Client: What surface of the target does this binder cover?

Consultant: The target is a TPM domain-containing protein from Sphingomonas. The 87-residue minibinder lays its tail along an exposed strand and the helices beside it, while two of its own helices cover neighboring loops. All structures and outcomes here are computed, not measured.

Client: Here is the target: MVDGASVLPPETKTMLETRLADVERQSKHQFVVVTVKSLGGHVIEDYSRTLLNSWGIGRKGYNDGVGLIVAPTERKVRIQVGYGLEKSLTDAEAGAIIEKDILPRFKAGDVPGGITAGSEAIIGEITQ

And the starting binder: MSELERTLEELRKNLEASIAYVAKEGLKPENKEEIRKRARVLLKLSKELVENRDKMSPELAARADKVIDATDAHLNEIFPFVTIEYH

Predicted complex (target, then binder):
Amino acid sequence: MVDGASVLPPETKTMLETRLADVERQSKHQFVVVTVKSLGGHVIEDYSRTLLNSWGIGRKGYNDGVGLIVAPTERKVRIQVGYGLEKSLTDAEAGAIIEKDILPRFKAGDVPGGITAGSEAIIGEITQ
Amino acid sequence: MSELERTLEELRKNLEASIAYVAKEGLKPENKEEIRKRARVLLKLSKELVENRDKMSPELAARADKVIDATDAHLNEIFPFVTIEYH
Repeated sequence: MVDGASVLPPETKTMLETRLADVERQSKHQFVVVTVKSLGGHVIEDYSRTLLNSWGIGRKGYNDGVGLIVAPTERKVRIQVGYGLEKSLTDAEAGAIIEKDILPRFKAGDVPGGITAGSEAIIGEITQ
Repeated sequence: MSELERTLEELRKNLEASIAYVAKEGLKPENKEEIRKRARVLLKLSKELVENRDKMSPELAARADKVIDATDAHLNEIFPFVTIEYH
């Protein structure tokens, strides 16, 4: 997990890092959470794709990586789902997680809560 | 030609076809289901090779690794996405 926008308290960051490591150990799926200070004028889809590809997120030949990418300055949130998980975490489910678990908390000024709730919802979809 | 060699060649052909399709038609909402259909075929073949890697000669495994790496790169380029702006 990378908190590049510095929006997570240290305790929250540590809890998420532990949680994500447990998910990878149990399911083999790699889930990363990233906050970025700036997209630098790039579209978040292209930024996320380039970032996750450069980090090699997902097992070779399985395409089973997932990313939660948050750009607070640009007010963008993306859940990027590898094709190996598209039946476990569909576009509709990812959209619902953003609308129900992430955005309400962000709008209330609770960015750490939104990231935590969104992460747990994603984990619920990819670990069954 | 072994069964795994045939699977590798099938993956190579489908990868080339998918790359050509995206280059011609683009990553557009109207093409989304066709792109996903092609991606499912690529993923099925790629997983077959990975799961049977221990049955390959070292030479075949090296060839398969290269095609699997190229397949991963292509699939990552055409990821489905959800973006919702908040305010």

Binder F81 touches target E45 and R78, and binder I84 meets target I98, E99 and L103. Does F81->Y with I84->V compromise binding?

Consultant: No, it's a predicted improvement, and becomes the incumbent, the best design so far and the base for new changes. Y81 keeps the same partners; V84 loses target E99 but retains backbone pairing with target V77. Neither change can be credited alone.

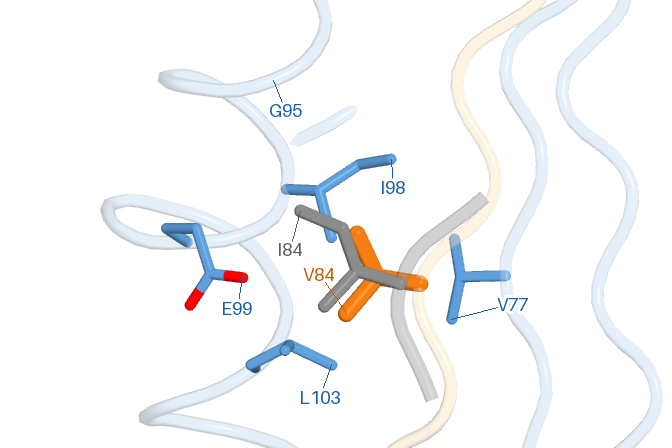
I84->V beside target V77, I98, E99 and L103, with the old side chain gray, the new orange and target residues blue. Only one of the repeated predictions is pictured each time, with dashes for its possible hydrogen bonds; only those that persist from model to model count as bonds in the text.

Client: Binder D69, in helix 3, forms a salt bridge with target K60. Will D69->P let the binder engage more strongly?

Consultant: No, far less strongly in the prediction. No reliable binding arrangement emerges. Proline removes the charge and probably disrupts the helix.

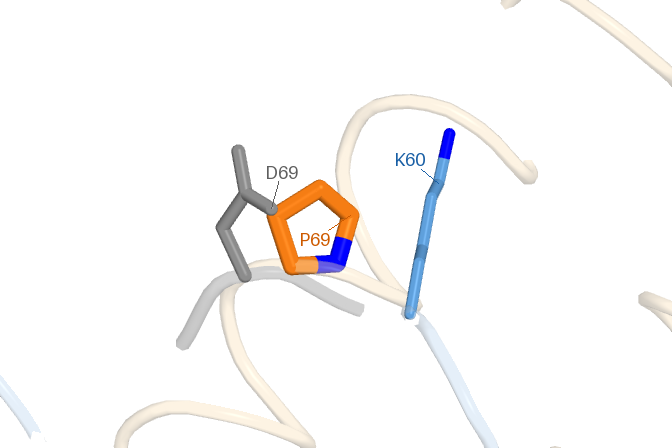
D69->P beside target K60.

Client: Binder E51, in helix 2, touches and hydrogen-bonds to target Y62. Is E51->M a help, a hindrance, or neither?

Consultant: A large predicted hindrance. The binder cannot be placed with confidence, perhaps because methionine cannot replace that hydrogen bond.

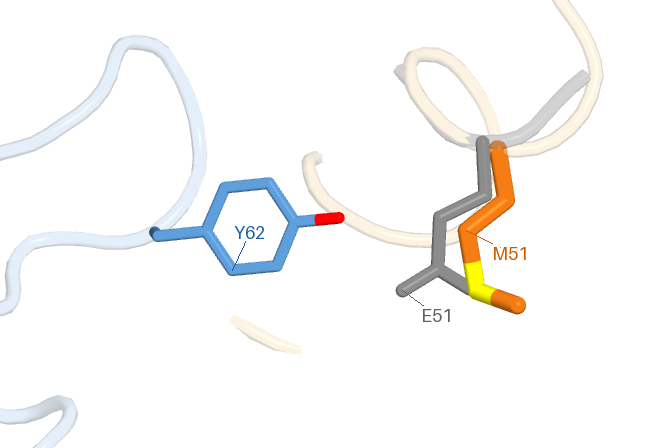
E51->M, laid onto the earlier design's pose, beside target Y62.

Client: Binder V50 rests against target Y62, and the binder's terminal H87 grazes target R75 and K107. Tell me whether V50->Y with H87->E gains or loses affinity.

Consultant: It loses predicted affinity. Y50 adds target K60 and E87 makes a backbone hydrogen bond to target R75, but binder S46 loses target G61. The ring may crowd that loop, though either change could be responsible.

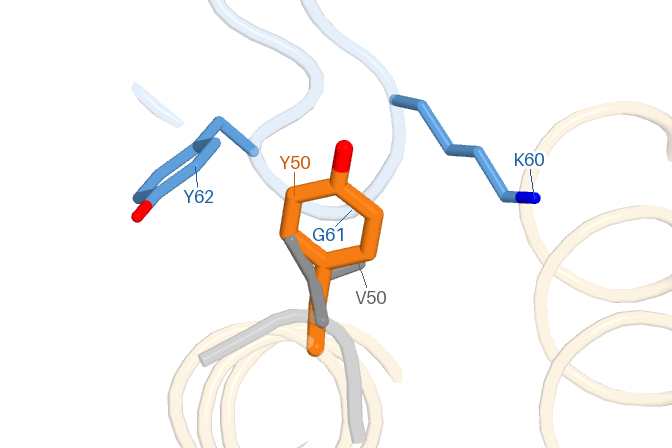
V50->Y beside target K60, G61 and Y62.

Client: Binder L43, in helix 2, nestles against target Y62 and Y83. Does L43->T compromise binding?

Consultant: Yes, it compromises predicted binding. T43 only brushes those tyrosines, and binder E51 loses its hydrogen bond to target Y62. Threonine is probably too short and polar for this aromatic patch.

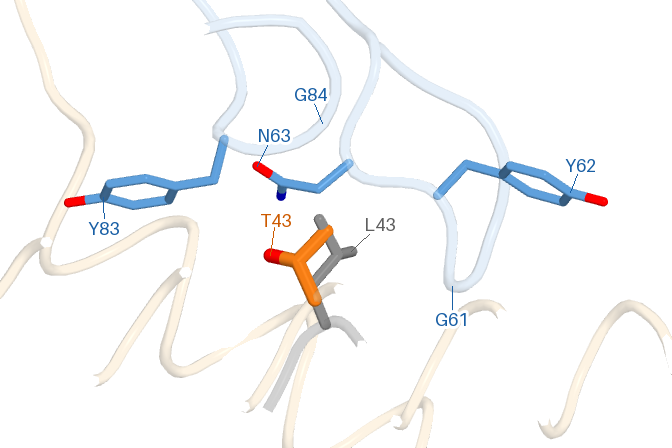
L43->T beside target Y62 and Y83.

Client: Binder I78, ending helix 3, holds target Y83 through side-chain contact and a backbone hydrogen bond. Will I78->L strengthen engagement?

Consultant: No, it is predicted to weaken it. Both interactions survive; elsewhere, binder E77 gains a salt bridge to target R49 and binder S46 eases off target G61. The contacts don't clearly explain the decline.

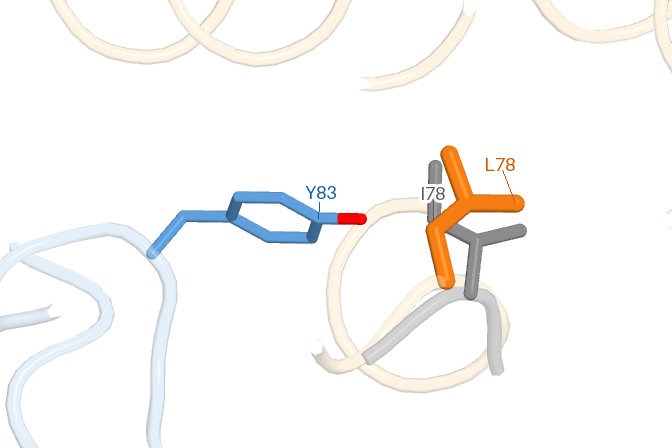
I78->L beside target Y83.

Client: Y81, on the binder's strand, lies against target E45 and R78. What is your verdict on Y81->G?

Consultant: A predicted help, and the new incumbent. Glycine hardly meets the target, but binder N76, E77 and T83 gain contacts with target N53, R49 and I44, respectively. Removing the ring may let the surrounding segment settle.

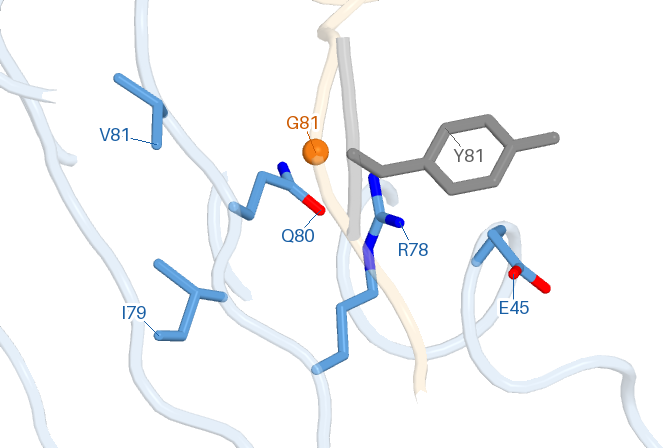
Y81->G beside target E45, R78 and Q80.

Client: Binder P80, in the loop before the strand, pairs backbones with target V81 and touches it and target Y83. Does P80->N gain or lose affinity?

Consultant: Neither; predicted affinity is about unchanged, so the incumbent stays. N80 keeps the pairing and adds a backbone hydrogen bond to target R78, while binder F79 loses some contact. These shifts may cancel.

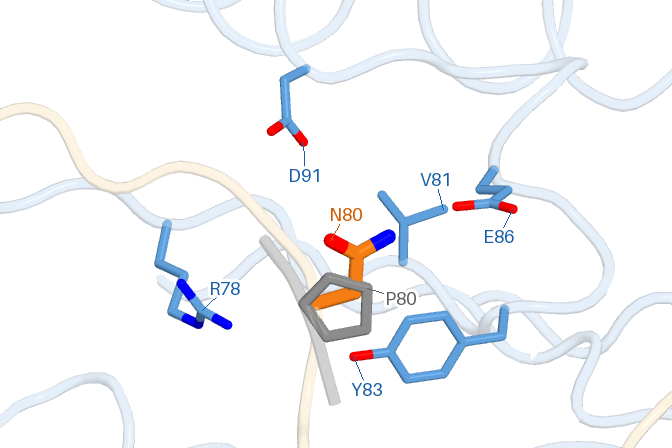
P80->N beside target R78, V81 and Y83.

Client: Binder D72, in helix 3, only skims target R59, K60, G61 and N63. Does D72->L compromise binding?

Consultant: Yes, severely, by prediction. L72 leans on target N63, and binder R40 approaches the like-charged target K87. Aspartate probably suits this polar, positively charged loop despite making little direct contact.

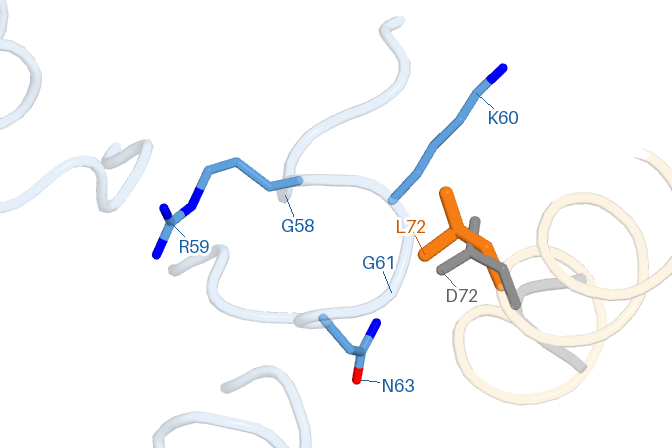
D72->L beside target R59, K60, G61 and N63.

Client: Binder I78 contacts target Y83, and binder V82 touches target D91 and A94. Will I78->L with V82->N engage more strongly?

Consultant: No, about as strongly in the prediction, so neither is kept. L78 retains its contacts. N82 preserves pairing with target I79, hydrogen-bonds to target D91's backbone and meets target A94 and G95. It might offset leucine's earlier cost, but the incumbent differs now.

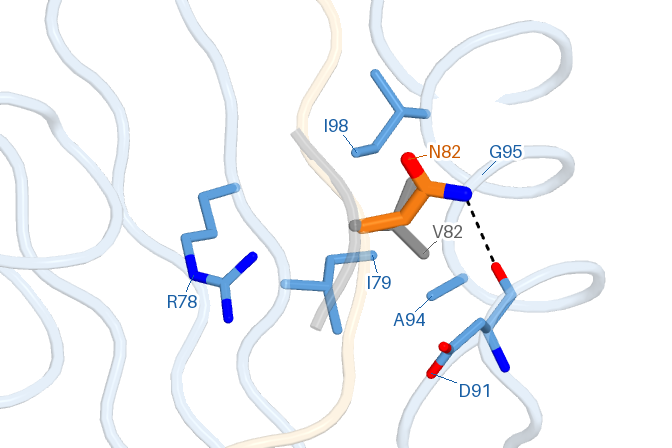
V82->N beside target I79, D91, A94 and G95.

Client: Binder L43 contacts target Y62 and Y83, and binder E85 touches target K76. How do you judge L43->Y with E85->R?

Consultant: A predicted hindrance. Y43 adds a hydrogen bond to target Y62's backbone, but R85 puts positive charge beside target K76, and binder K32, R36 and R40 each lose a salt bridge. Bulk, repulsion or both could be responsible.

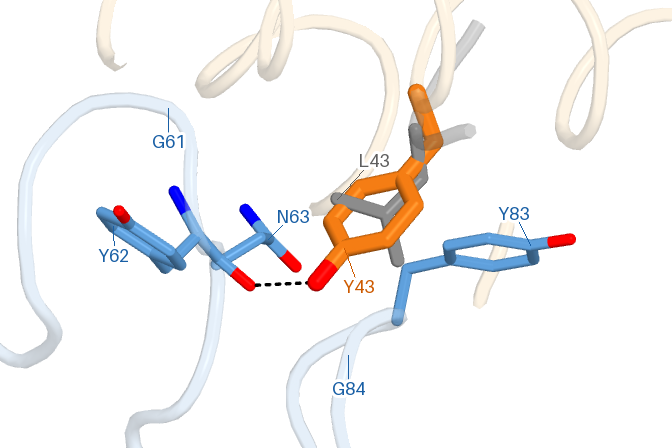
L43->Y beside target Y62, Y83 and G84.

Client: Binder P80 sits against target V81 and Y83. Tell me whether the P80->Y variant gains or loses affinity.

Consultant: Neither, as modelled, and proline stays. Y80 still touches target Y83 but loses pairing with target V81. New contacts from binder S46 and D72 to target G61 may compensate.

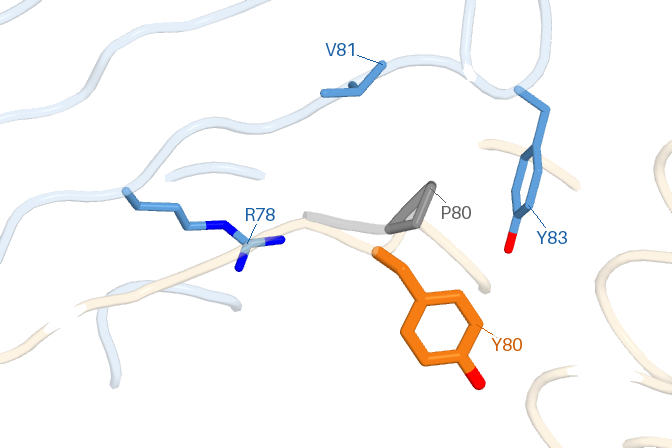
P80->Y beside target R78, V81 and Y83.

Client: Binder T83 touches target I44 and hydrogen-bonds to target E45 and R78; binder E85 meets target K76. Does T83->W with E85->N compromise binding?

Consultant: Yes, predicted binding is far worse. W83 touches the same partners but loses the hydrogen bond to target R78, N85 still meets target K76, and binder N76 leaves target N53. Tryptophan's bulk or the lost negative charge may explain it.

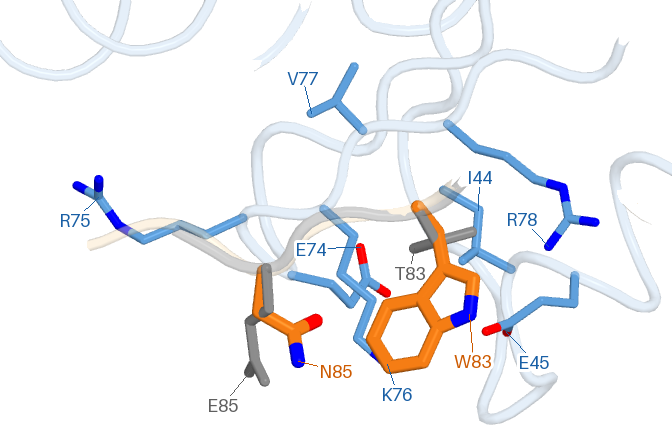
T83->W and E85->N beside target I44, E45, K76 and R78.

Client: Binder K47, in helix 2, lies along target Y62. Will K47->Q let the binder engage more strongly?

Consultant: No, about as strongly by prediction, so lysine stays. Q47 keeps the contact, suggesting that the charge is dispensable.

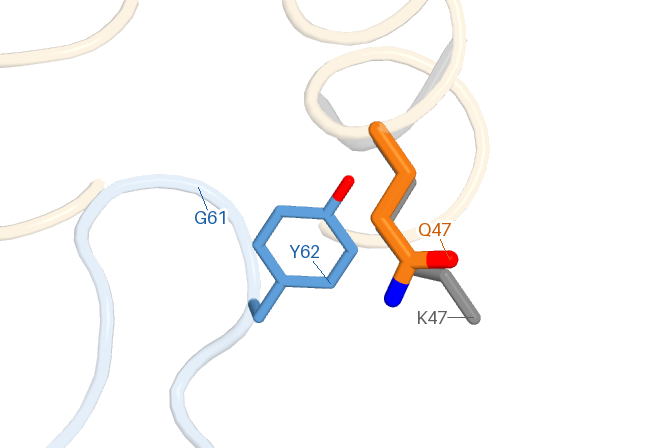
K47->Q beside target G61 and Y62.

Client: Binder D72 skims the loop around target K60, and binder V82 touches target D91 and A94. Is D72->E with V82->H a help, a hindrance, or neither?

Consultant: A predicted hindrance. E72 hydrogen-bonds to target N63, H82 trades target D91 for G95, and binder E77 loses its salt bridge to target R49. Either larger side chain might shift the fit.

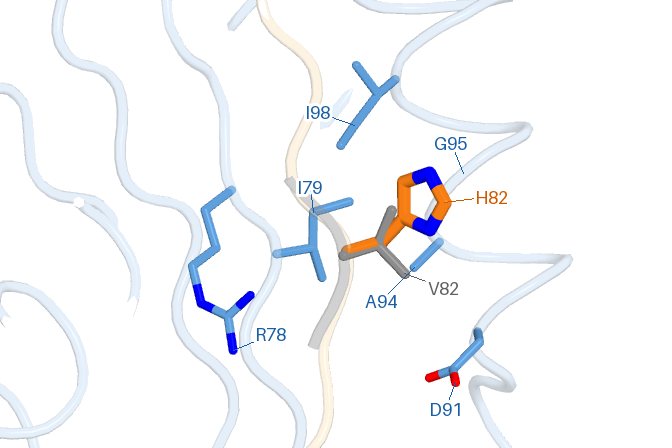
V82->H beside target I79, D91, A94 and G95.

Client: Binder F79, just after helix 3, covers target Q80, V81 and G82. Does F79->S gain or lose affinity?

Consultant: It gains greatly in predicted affinity and becomes the incumbent. S79 still touches target Q80, hydrogen-bonds to target V81's backbone, and uses its own backbone to bond with target R49 and R78. A small hydroxyl side chain probably fits this polar strand edge better than a ring.

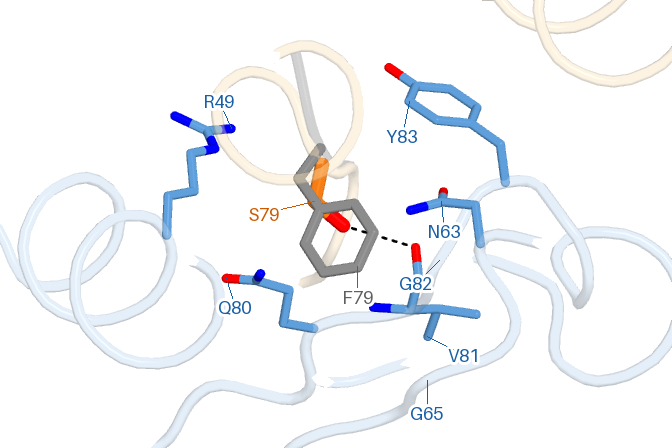
F79->S beside target R49, Q80, V81 and G82.

Client: Binder S79 makes those bonds, and binder L75 touches target N63 and Y83. Does L75->I with S79->Q compromise binding?

Consultant: Yes, greatly, in the prediction. I75 keeps its partners, while Q79 bonds to target N63 and gives up serine's hydrogen bonds. Binder Y86 and H87 each lose a bond to target R75. Glutamine may be too long, though isoleucine's branching could also strain the helix.

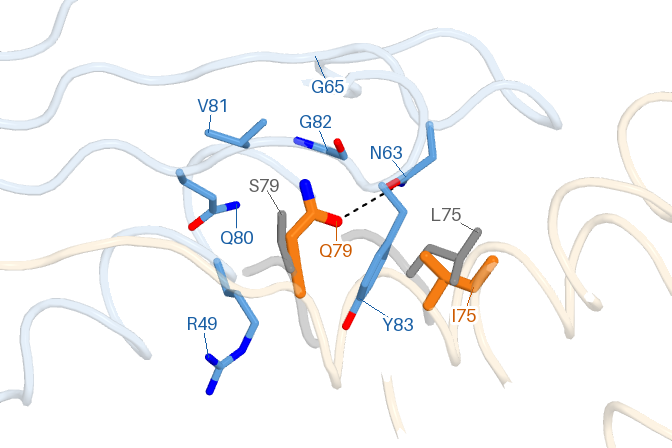
S79->Q and L75->I beside target R49, N63, V81 and Y83.

Client: Binder G81 has only glancing contact around target Q80. Will G81->A strengthen engagement?

Consultant: No, modelled binding is about as strong, and glycine stays. A81 touches target Q80, while binder S79 loses its bond to target R49. A methyl group seems to fit without net benefit.

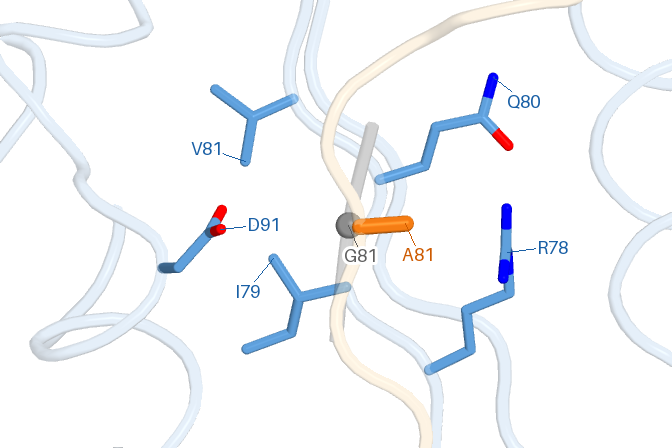
G81->A beside target R78, Q80 and V81.

Client: Binder R40, in helix 2, forms a salt bridge with target E86. Could you give me your verdict on R40->K?

Consultant: Neither help nor hindrance, by prediction, so arginine stays. K40 preserves the bridge, suggesting that either positive side chain serves.

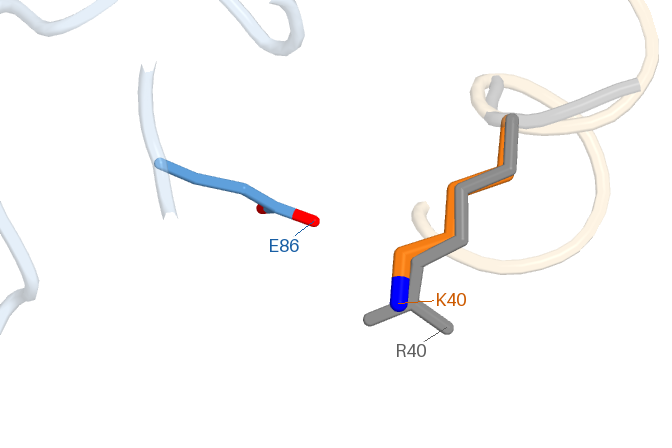
R40->K beside target E86.

Client: Which design comes out best overall?

Consultant: The incumbent carrying F79->S, F81->G and I84->V, whose interface is confidently modelled and whose predicted binding is far better than at the start: MSELERTLEELRKNLEASIAYVAKEGLKPENKEEIRKRARVLLKLSKELVENRDKMSPELAARADKVIDATDAHLNEISPGVTVEYH

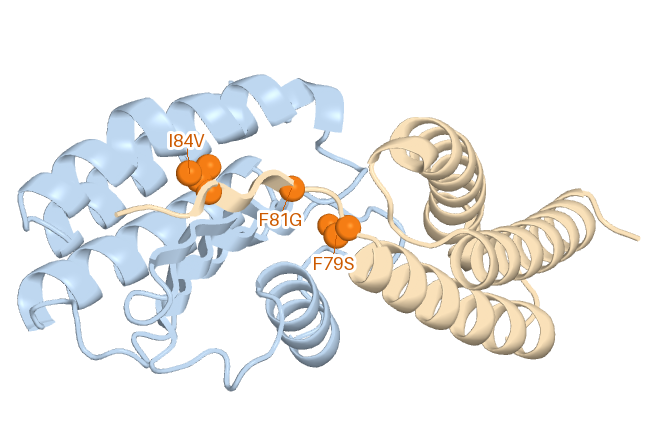
The final complex, with the target pale blue, the binder pale orange and side chains that differ from the start as orange spheres.

Client: What does this target want from a binder?

Consultant: The predictions favor a tail whose positions 80, 82, 84 and 86 pair backbones with target V81, I79, V77 and R75, with small residues near its beginning: serine at 79 and glycine or alanine at 81. In the best design, binder T83 hydrogen-bonds to target E45 and R78, while binder V84 and Y86 cover the hydrophobic patch of target I98, L103 and F106.

On the binder's helices, they favor leucine at 43 and glutamate at 51 against target Y62, isoleucine at 78 against target Y83, and aspartates at 69 and 72 near target K60. Positive side chains at binder 32, 36 and 40 face target E86 and D91. Binder positions 40, 47 and 80 tolerate the replacements tried.

They argue against proline at binder 69, hydrophobic replacements for the acids at 51 and 72, threonine at 43, and aromatic rings at 79 and 81. Extra bulk at 43, 50 or 83 and positive charge at 85 also look unfavorable, though that evidence comes only from paired changes.